The target is an addiction module antidote protein of the HigA family, the antitoxin of a bacterial toxin-antitoxin pair.

Target sequence: MKTEKIPPLHPGTILYDEFLHPLKISQNQIARDLGVSPRRINEIIHGKRSVTADTALRLSLYFGNSAQFWMGLQMDFDLDTAEDNSLEKLKAEVNPSKADTPQAMSQNGETAAAC

The binder is a nanobody (VHH), starting from this sequence: QVQLVESGGALVQPGGSLRLSCAASGFTDNNYQVRWYRQAPGKEREWVAGILIPRGLTSYEDSVEGRFTISRDDARNTVYLQMNSLKPEDTAVYYCAAAYFSEWSSIYNYWGQGTQVTVSS

Residues are numbered sequentially along each chain, not by an antibody scheme. The site joins two stretches of the target, Ile14 to Ile25 and Ser60 to Asp76. It is mostly helical, with loops at Lys24 to Ile25 and Gly64 to Ser66. All structures and binding outcomes here come from computation, not measurement.

Q: The starting design is the current lead. Its CDR1 residue Asn31 hydrogen-bonds to the backbone of target Phe63 and rests against Gly64 and Asn65. What does N31V do?

A: It is predicted to impair binding, and no reliable pose emerges. Valine's side chain cannot form hydrogen bonds, which probably matters beside this exposed backbone.

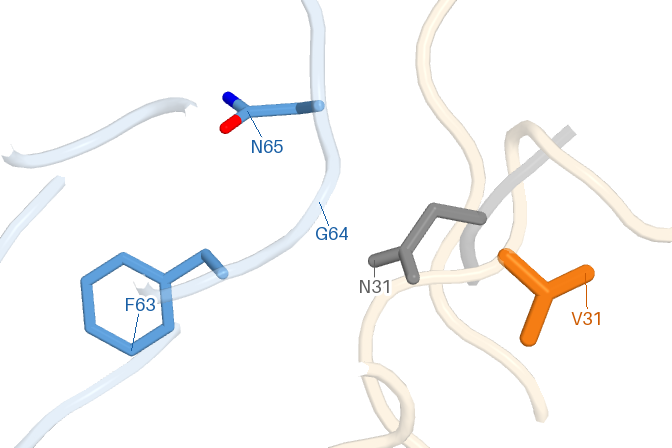
N31V beside target Phe63, Gly64 and Asn65, with the old side chain gray, the new one orange and target residues blue. Dashes in these pictures mark polar contacts in a single prediction; a bond that most other predictions lack is treated as absent in the text.

Q: Binder Leu57, in CDR2, lies against target Leu23 and Ile25. How does L57M fare?

A: It scores about the same and is not kept. Methionine touches target Ile25 and Tyr62, apparently trading one hydrophobic contact for another.

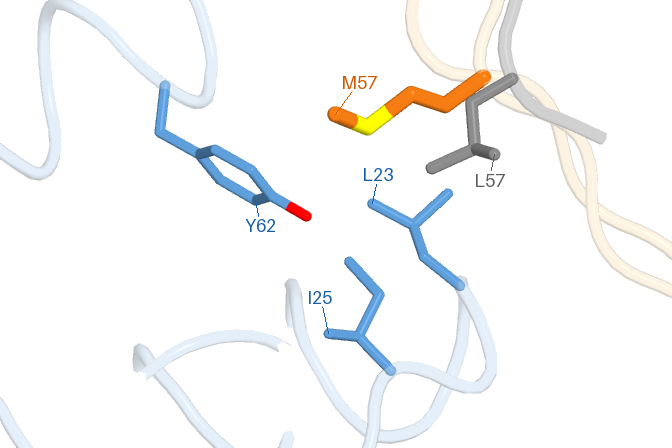
L57M with target Leu23, Ile25 and Tyr62.

Q: Binder Phe101, in CDR3, sits against target Glu18, Phe19 and Phe69. What follows from F101E?

A: The variant is inferior by the score and cannot be placed with confidence. A carboxylate likely suits neither the two aromatic rings nor the negative charge of Glu18.

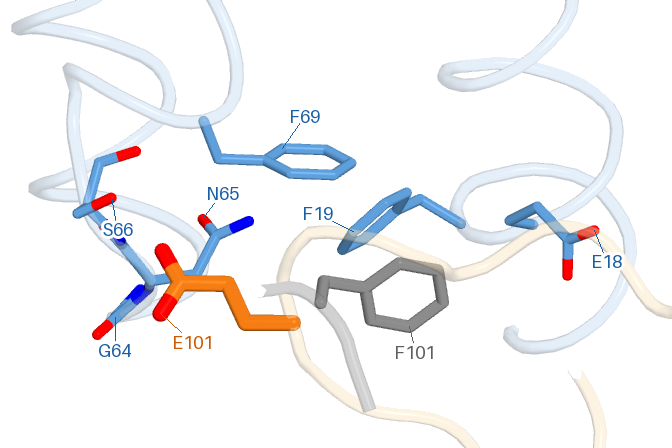
F101E laid onto the earlier design's pose, with target Glu18, Phe19 and Phe69.

Q: Binder Leu52, in CDR2, contacts target Leu23. What is the effect of L52M?

A: Predicted binding is essentially unchanged, so leucine stays. Methionine reaches target Phe19 and Phe63 as well as Leu23, a reminder that extra contacts need not bring an advantage.

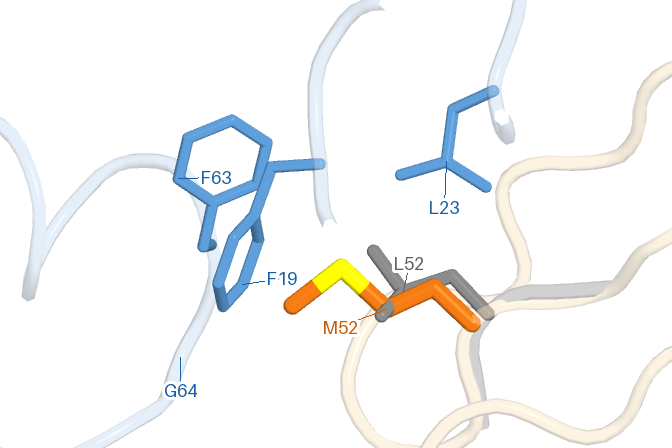
L52M with target Phe19, Leu23 and Phe63.

Q: Binder Ser59, in CDR2, hydrogen-bonds to the backbone of target Pro22 and touches Leu23 and Lys24. How does S59T compare?

A: It is inferior by the score, with no dependable pose. Threonine retains a hydroxyl, but its added methyl may crowd the target or turn that hydroxyl away.

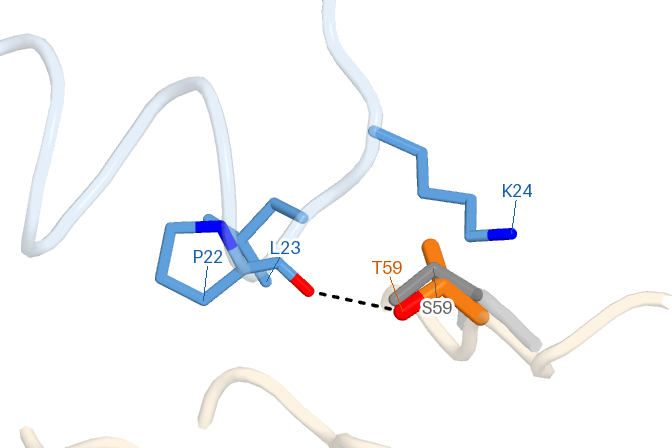
S59T with target Pro22, Leu23 and Lys24.

Q: What happens when F101I replaces the binder's ring against target Glu18, Phe19 and Phe69?

A: The substitution is predicted to impair binding and leaves the pose uncertain. Isoleucine is hydrophobic, but branching next to the backbone may give it an unsuitable shape.

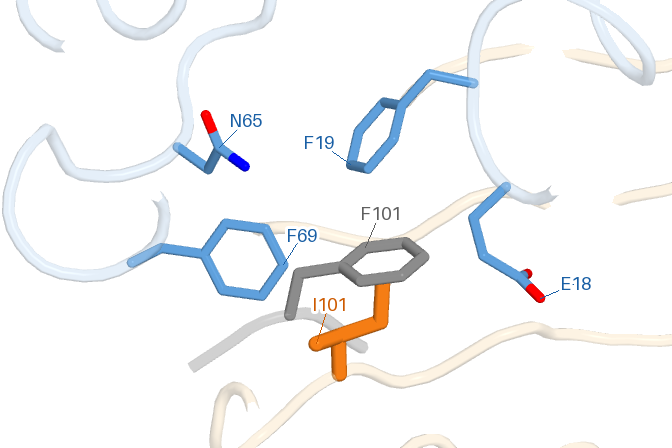
F101I with target Glu18, Phe19 and Phe69.

Q: Binder Arg35, in CDR1, forms a salt bridge with target Glu18, hydrogen-bonds to its backbone and touches Pro22. What does R35M do?

A: Predicted binding is impaired, and no trustworthy pose results. Methionine offers length without a charge or a hydrogen-bond donor, so it presumably loses both links to Glu18.

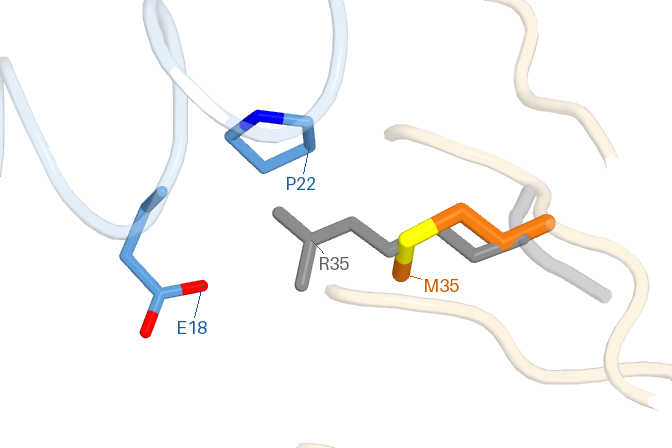
R35M with target Glu18 and Pro22.

Q: F101M puts a flexible chain where the binder's phenylalanine meets target Glu18, Phe19 and Phe69. How does this round go?

A: The variant is inferior by the score, and its placement is unresolved. Methionine may be too slender or mobile to substitute for the ring.

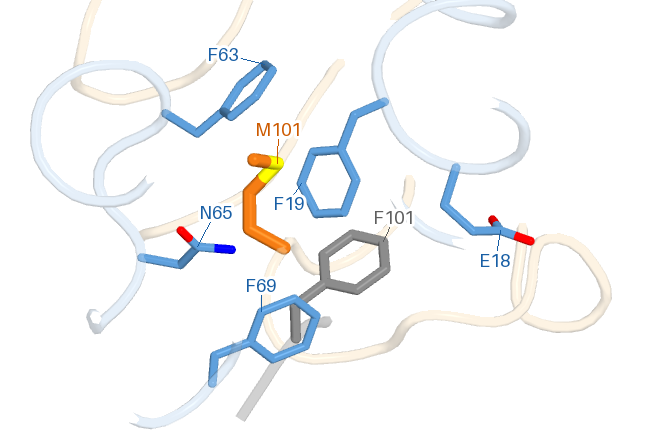
F101M with target Glu18, Phe19, Phe63 and Phe69.

Q: Binder Pro54, in CDR2, makes no consistent contact with the target. What comes of P54S?

A: It is predicted to improve binding greatly, and the variant becomes the current lead. Ser54 hydrogen-bonds to the backbone of target Phe63 and lies against Gly64. That bond is a likely cause, though removing proline's constraint may also let CDR2 settle more comfortably.

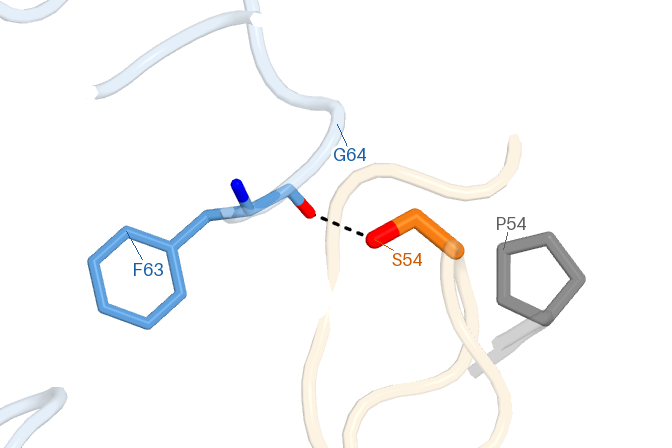
P54S with target Phe63 and Gly64.

Q: Binder Gln33, in CDR1, hydrogen-bonds to the backbone of target Glu18 and contacts Leu23. How does Q33D compare with the current lead?

A: It is inferior by the score. Asp33 brings a negative charge close to target Glu18, and repulsion probably unsettles the area: binder Arg35 loses its bond to the Glu18 backbone and its contact with Pro22. A new backbone hydrogen bond between binder Glu103 and target Phe69 does not compensate.

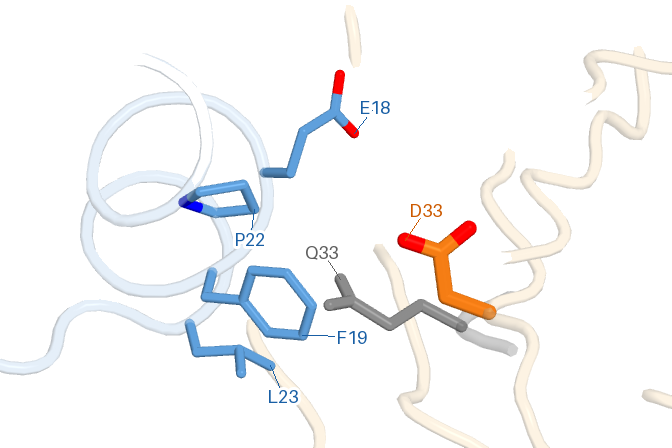
Q33D with target Glu18, Phe19, Pro22 and Leu23.

Q: Binder Phe101 still rests on target Glu18, Phe19 and Phe69. What does F101L do?

A: It scores about level and is not adopted. Leucine keeps the same partners. Binder Trp104 gains contacts with target Phe69, Leu73 and Met75, while binder Ser105 lets go of Gly72, Leu73 and Asp76. Leucine branches at the same carbon as phenylalanine and may mimic its shape. However, only this replacement was tested with Ser54 present, which could also explain the tolerance.

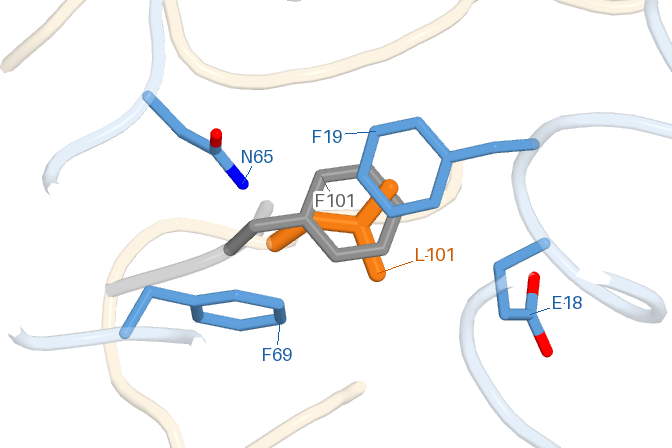
F101L with target Glu18, Phe19 and Phe69.

Q: Q33I makes the binder nonpolar where glutamine bonds to the backbone of target Glu18 and touches Leu23. What is the result?

A: It is predicted to impair binding. Ile33 contacts target Phe19 instead. Both aspartate and isoleucine give up the backbone bond, suggesting that this position needs a hydrogen-bond donor.

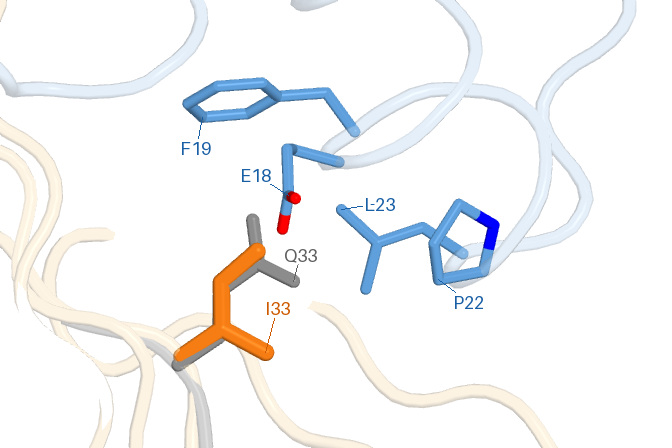
Q33I with target Glu18, Phe19 and Leu23.

Q: Binder Ser102, in CDR3, only grazes target Phe69. How does S102F fare?

A: The score hardly moves, and serine stays. The ring also just brushes Phe69, and binder Gln33 loses contact with target Leu23. The added bulk seems to find little to lean on.

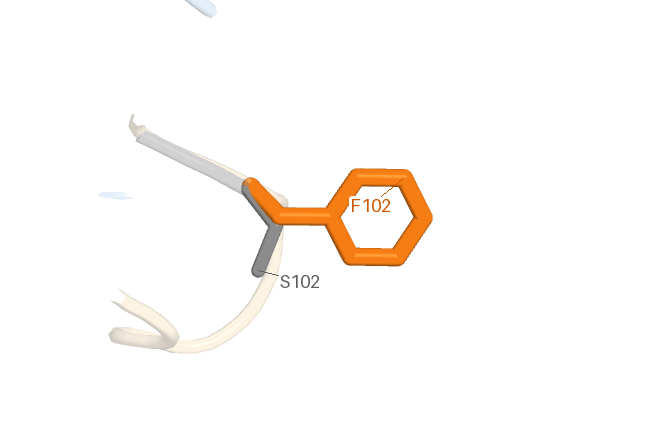
S102F, with no target residue near enough to draw.

Q: Binder Arg55, in CDR2, hydrogen-bonds to the backbone of target Leu61 and Tyr62 and lies against Phe63. What follows from R55L?

A: The variant is inferior by the score. Leucine preserves the Phe63 contact but loses the hydrogen bonds. Arginine is well suited to the free carbonyls at a helix end, and its loss probably outweighs a backbone bond gained between binder Glu103 and target Phe69.

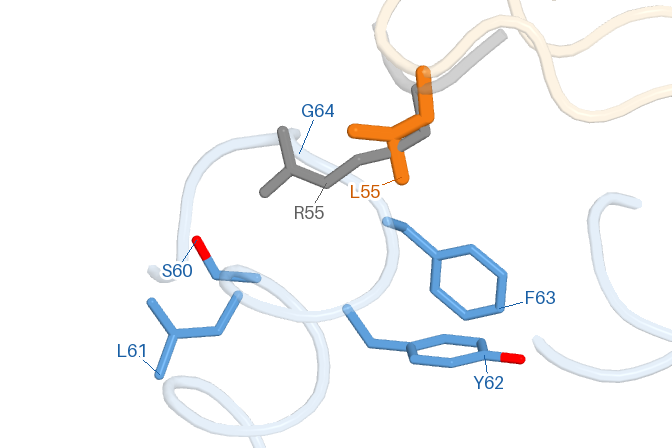
R55L with target Leu61, Tyr62 and Phe63.

Q: Binder Ser105, in CDR3, contacts target Gly72 and Leu73 and hydrogen-bonds to Asp76. What does S105G do?

A: It is superior by the score and joins P54S in the current lead. Gly105 merely skims target Gln68, Phe69, Gly72 and Leu73. Binder Ile107 and Tyr110 gain contacts with target Ile6 and Thr3 respectively, while binder Gln33, Arg35 and Ser59 lose some packing. These contacts do not clearly explain the gain; glycine may let CDR3 adopt a less strained shape.

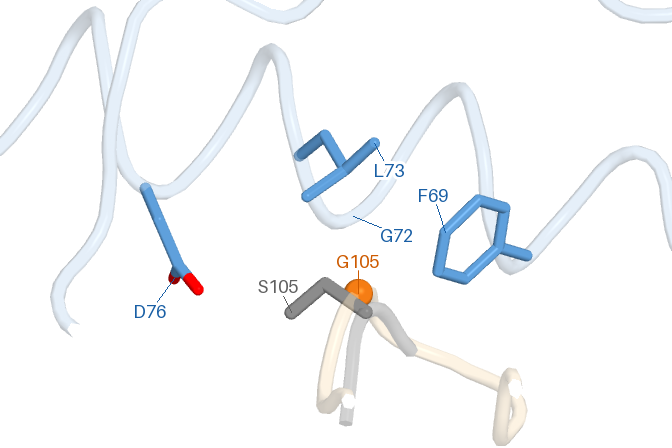
S105G with target Phe69, Gly72, Leu73 and Asp76.

Q: Binder Asn109, in CDR3, lightly brushes target Lys2, Thr3, Glu4 and Ile6. What is the effect of N109T?

A: Predicted binding is about the same, so the substitution is left out. Thr109 has no lasting contact. Binder Gly105 gains a backbone bond to target Phe69, and binder Tyr110 leaves target Thr3. Position 109 appears peripheral.

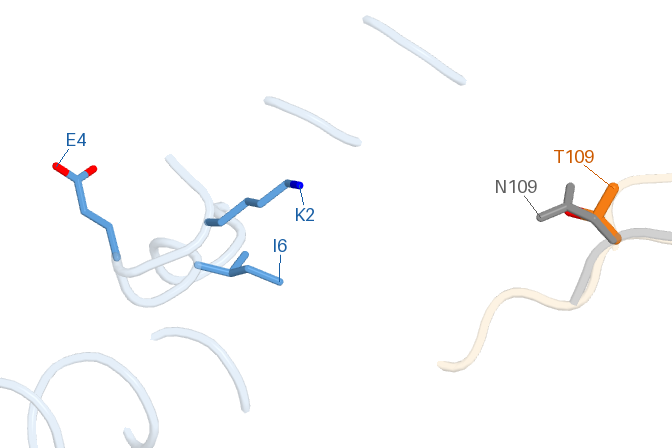
N109T with target Lys2, Glu4 and Ile6.

Q: In the current lead, binder Asn31 touches only target Asn65. How does N31H compare?

A: It is predicted to improve binding and is kept. His31 retains that contact and hydrogen-bonds to the backbone of target Gly64. Binder Leu57 regains target Leu23 and Ile25, while the contacts with target Ile6 and Thr3 disappear. Histidine plausibly supplies a bond to the backbone that asparagine no longer makes here and valine cannot make.

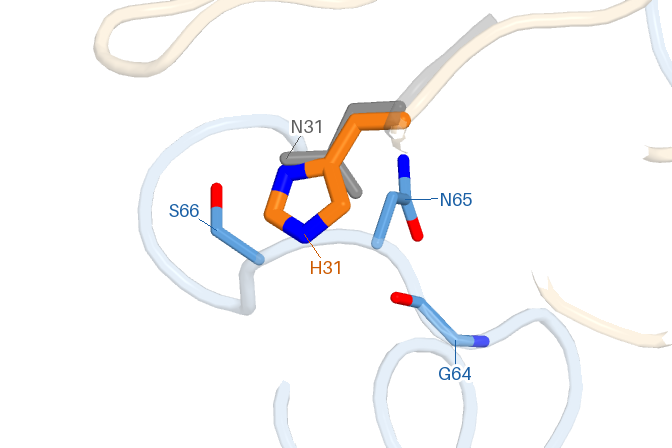
N31H with target Gly64, Asn65 and Ser66.

The best design of the series is N31H+P54S+S105G, far superior to the start by the score and with a confidently predicted interface.

Its sequence: QVQLVESGGALVQPGGSLRLSCAASGFTDNHYQVRWYRQAPGKEREWVAGILISRGLTSYEDSVEGRFTISRDDARNTVYLQMNSLKPEDTAVYYCAAAYFSEWGSIYNYWGQGTQVTVSS

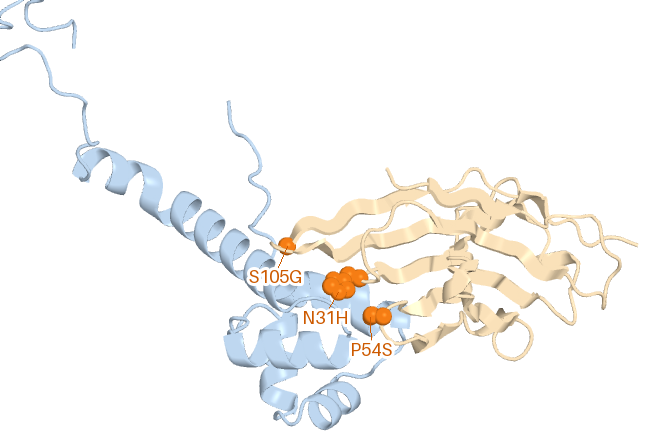
The whole final complex, with the target pale blue, the binder pale orange and side chains that differ from the start as orange spheres.

The predictions favor a binder that hydrogen-bonds to this target's exposed backbone. Binder His31, Ser54 and Arg55 serve target Leu61 to Gly64, binder Gln33 and Arg35 serve target Glu18, and a small Ser59 serves target Pro22. Salt bridges join binder Arg35 to target Glu18 and binder Asp62 to target Lys24, although Asp62 was never varied.

For packing, they favor phenylalanine at binder position 101, with leucine comparable when Ser54 is present, and accept leucine or methionine at 52 and 57. Glycine is preferred to serine at 105, while the substitutions at 102 and 109 matter little. They disfavor acidic side chains near target Glu18, nonpolar replacements for the donors at binder positions 31, 33, 35 and 55, proline at 54, threonine at 59 and, at least in the starting design, isoleucine or methionine at 101.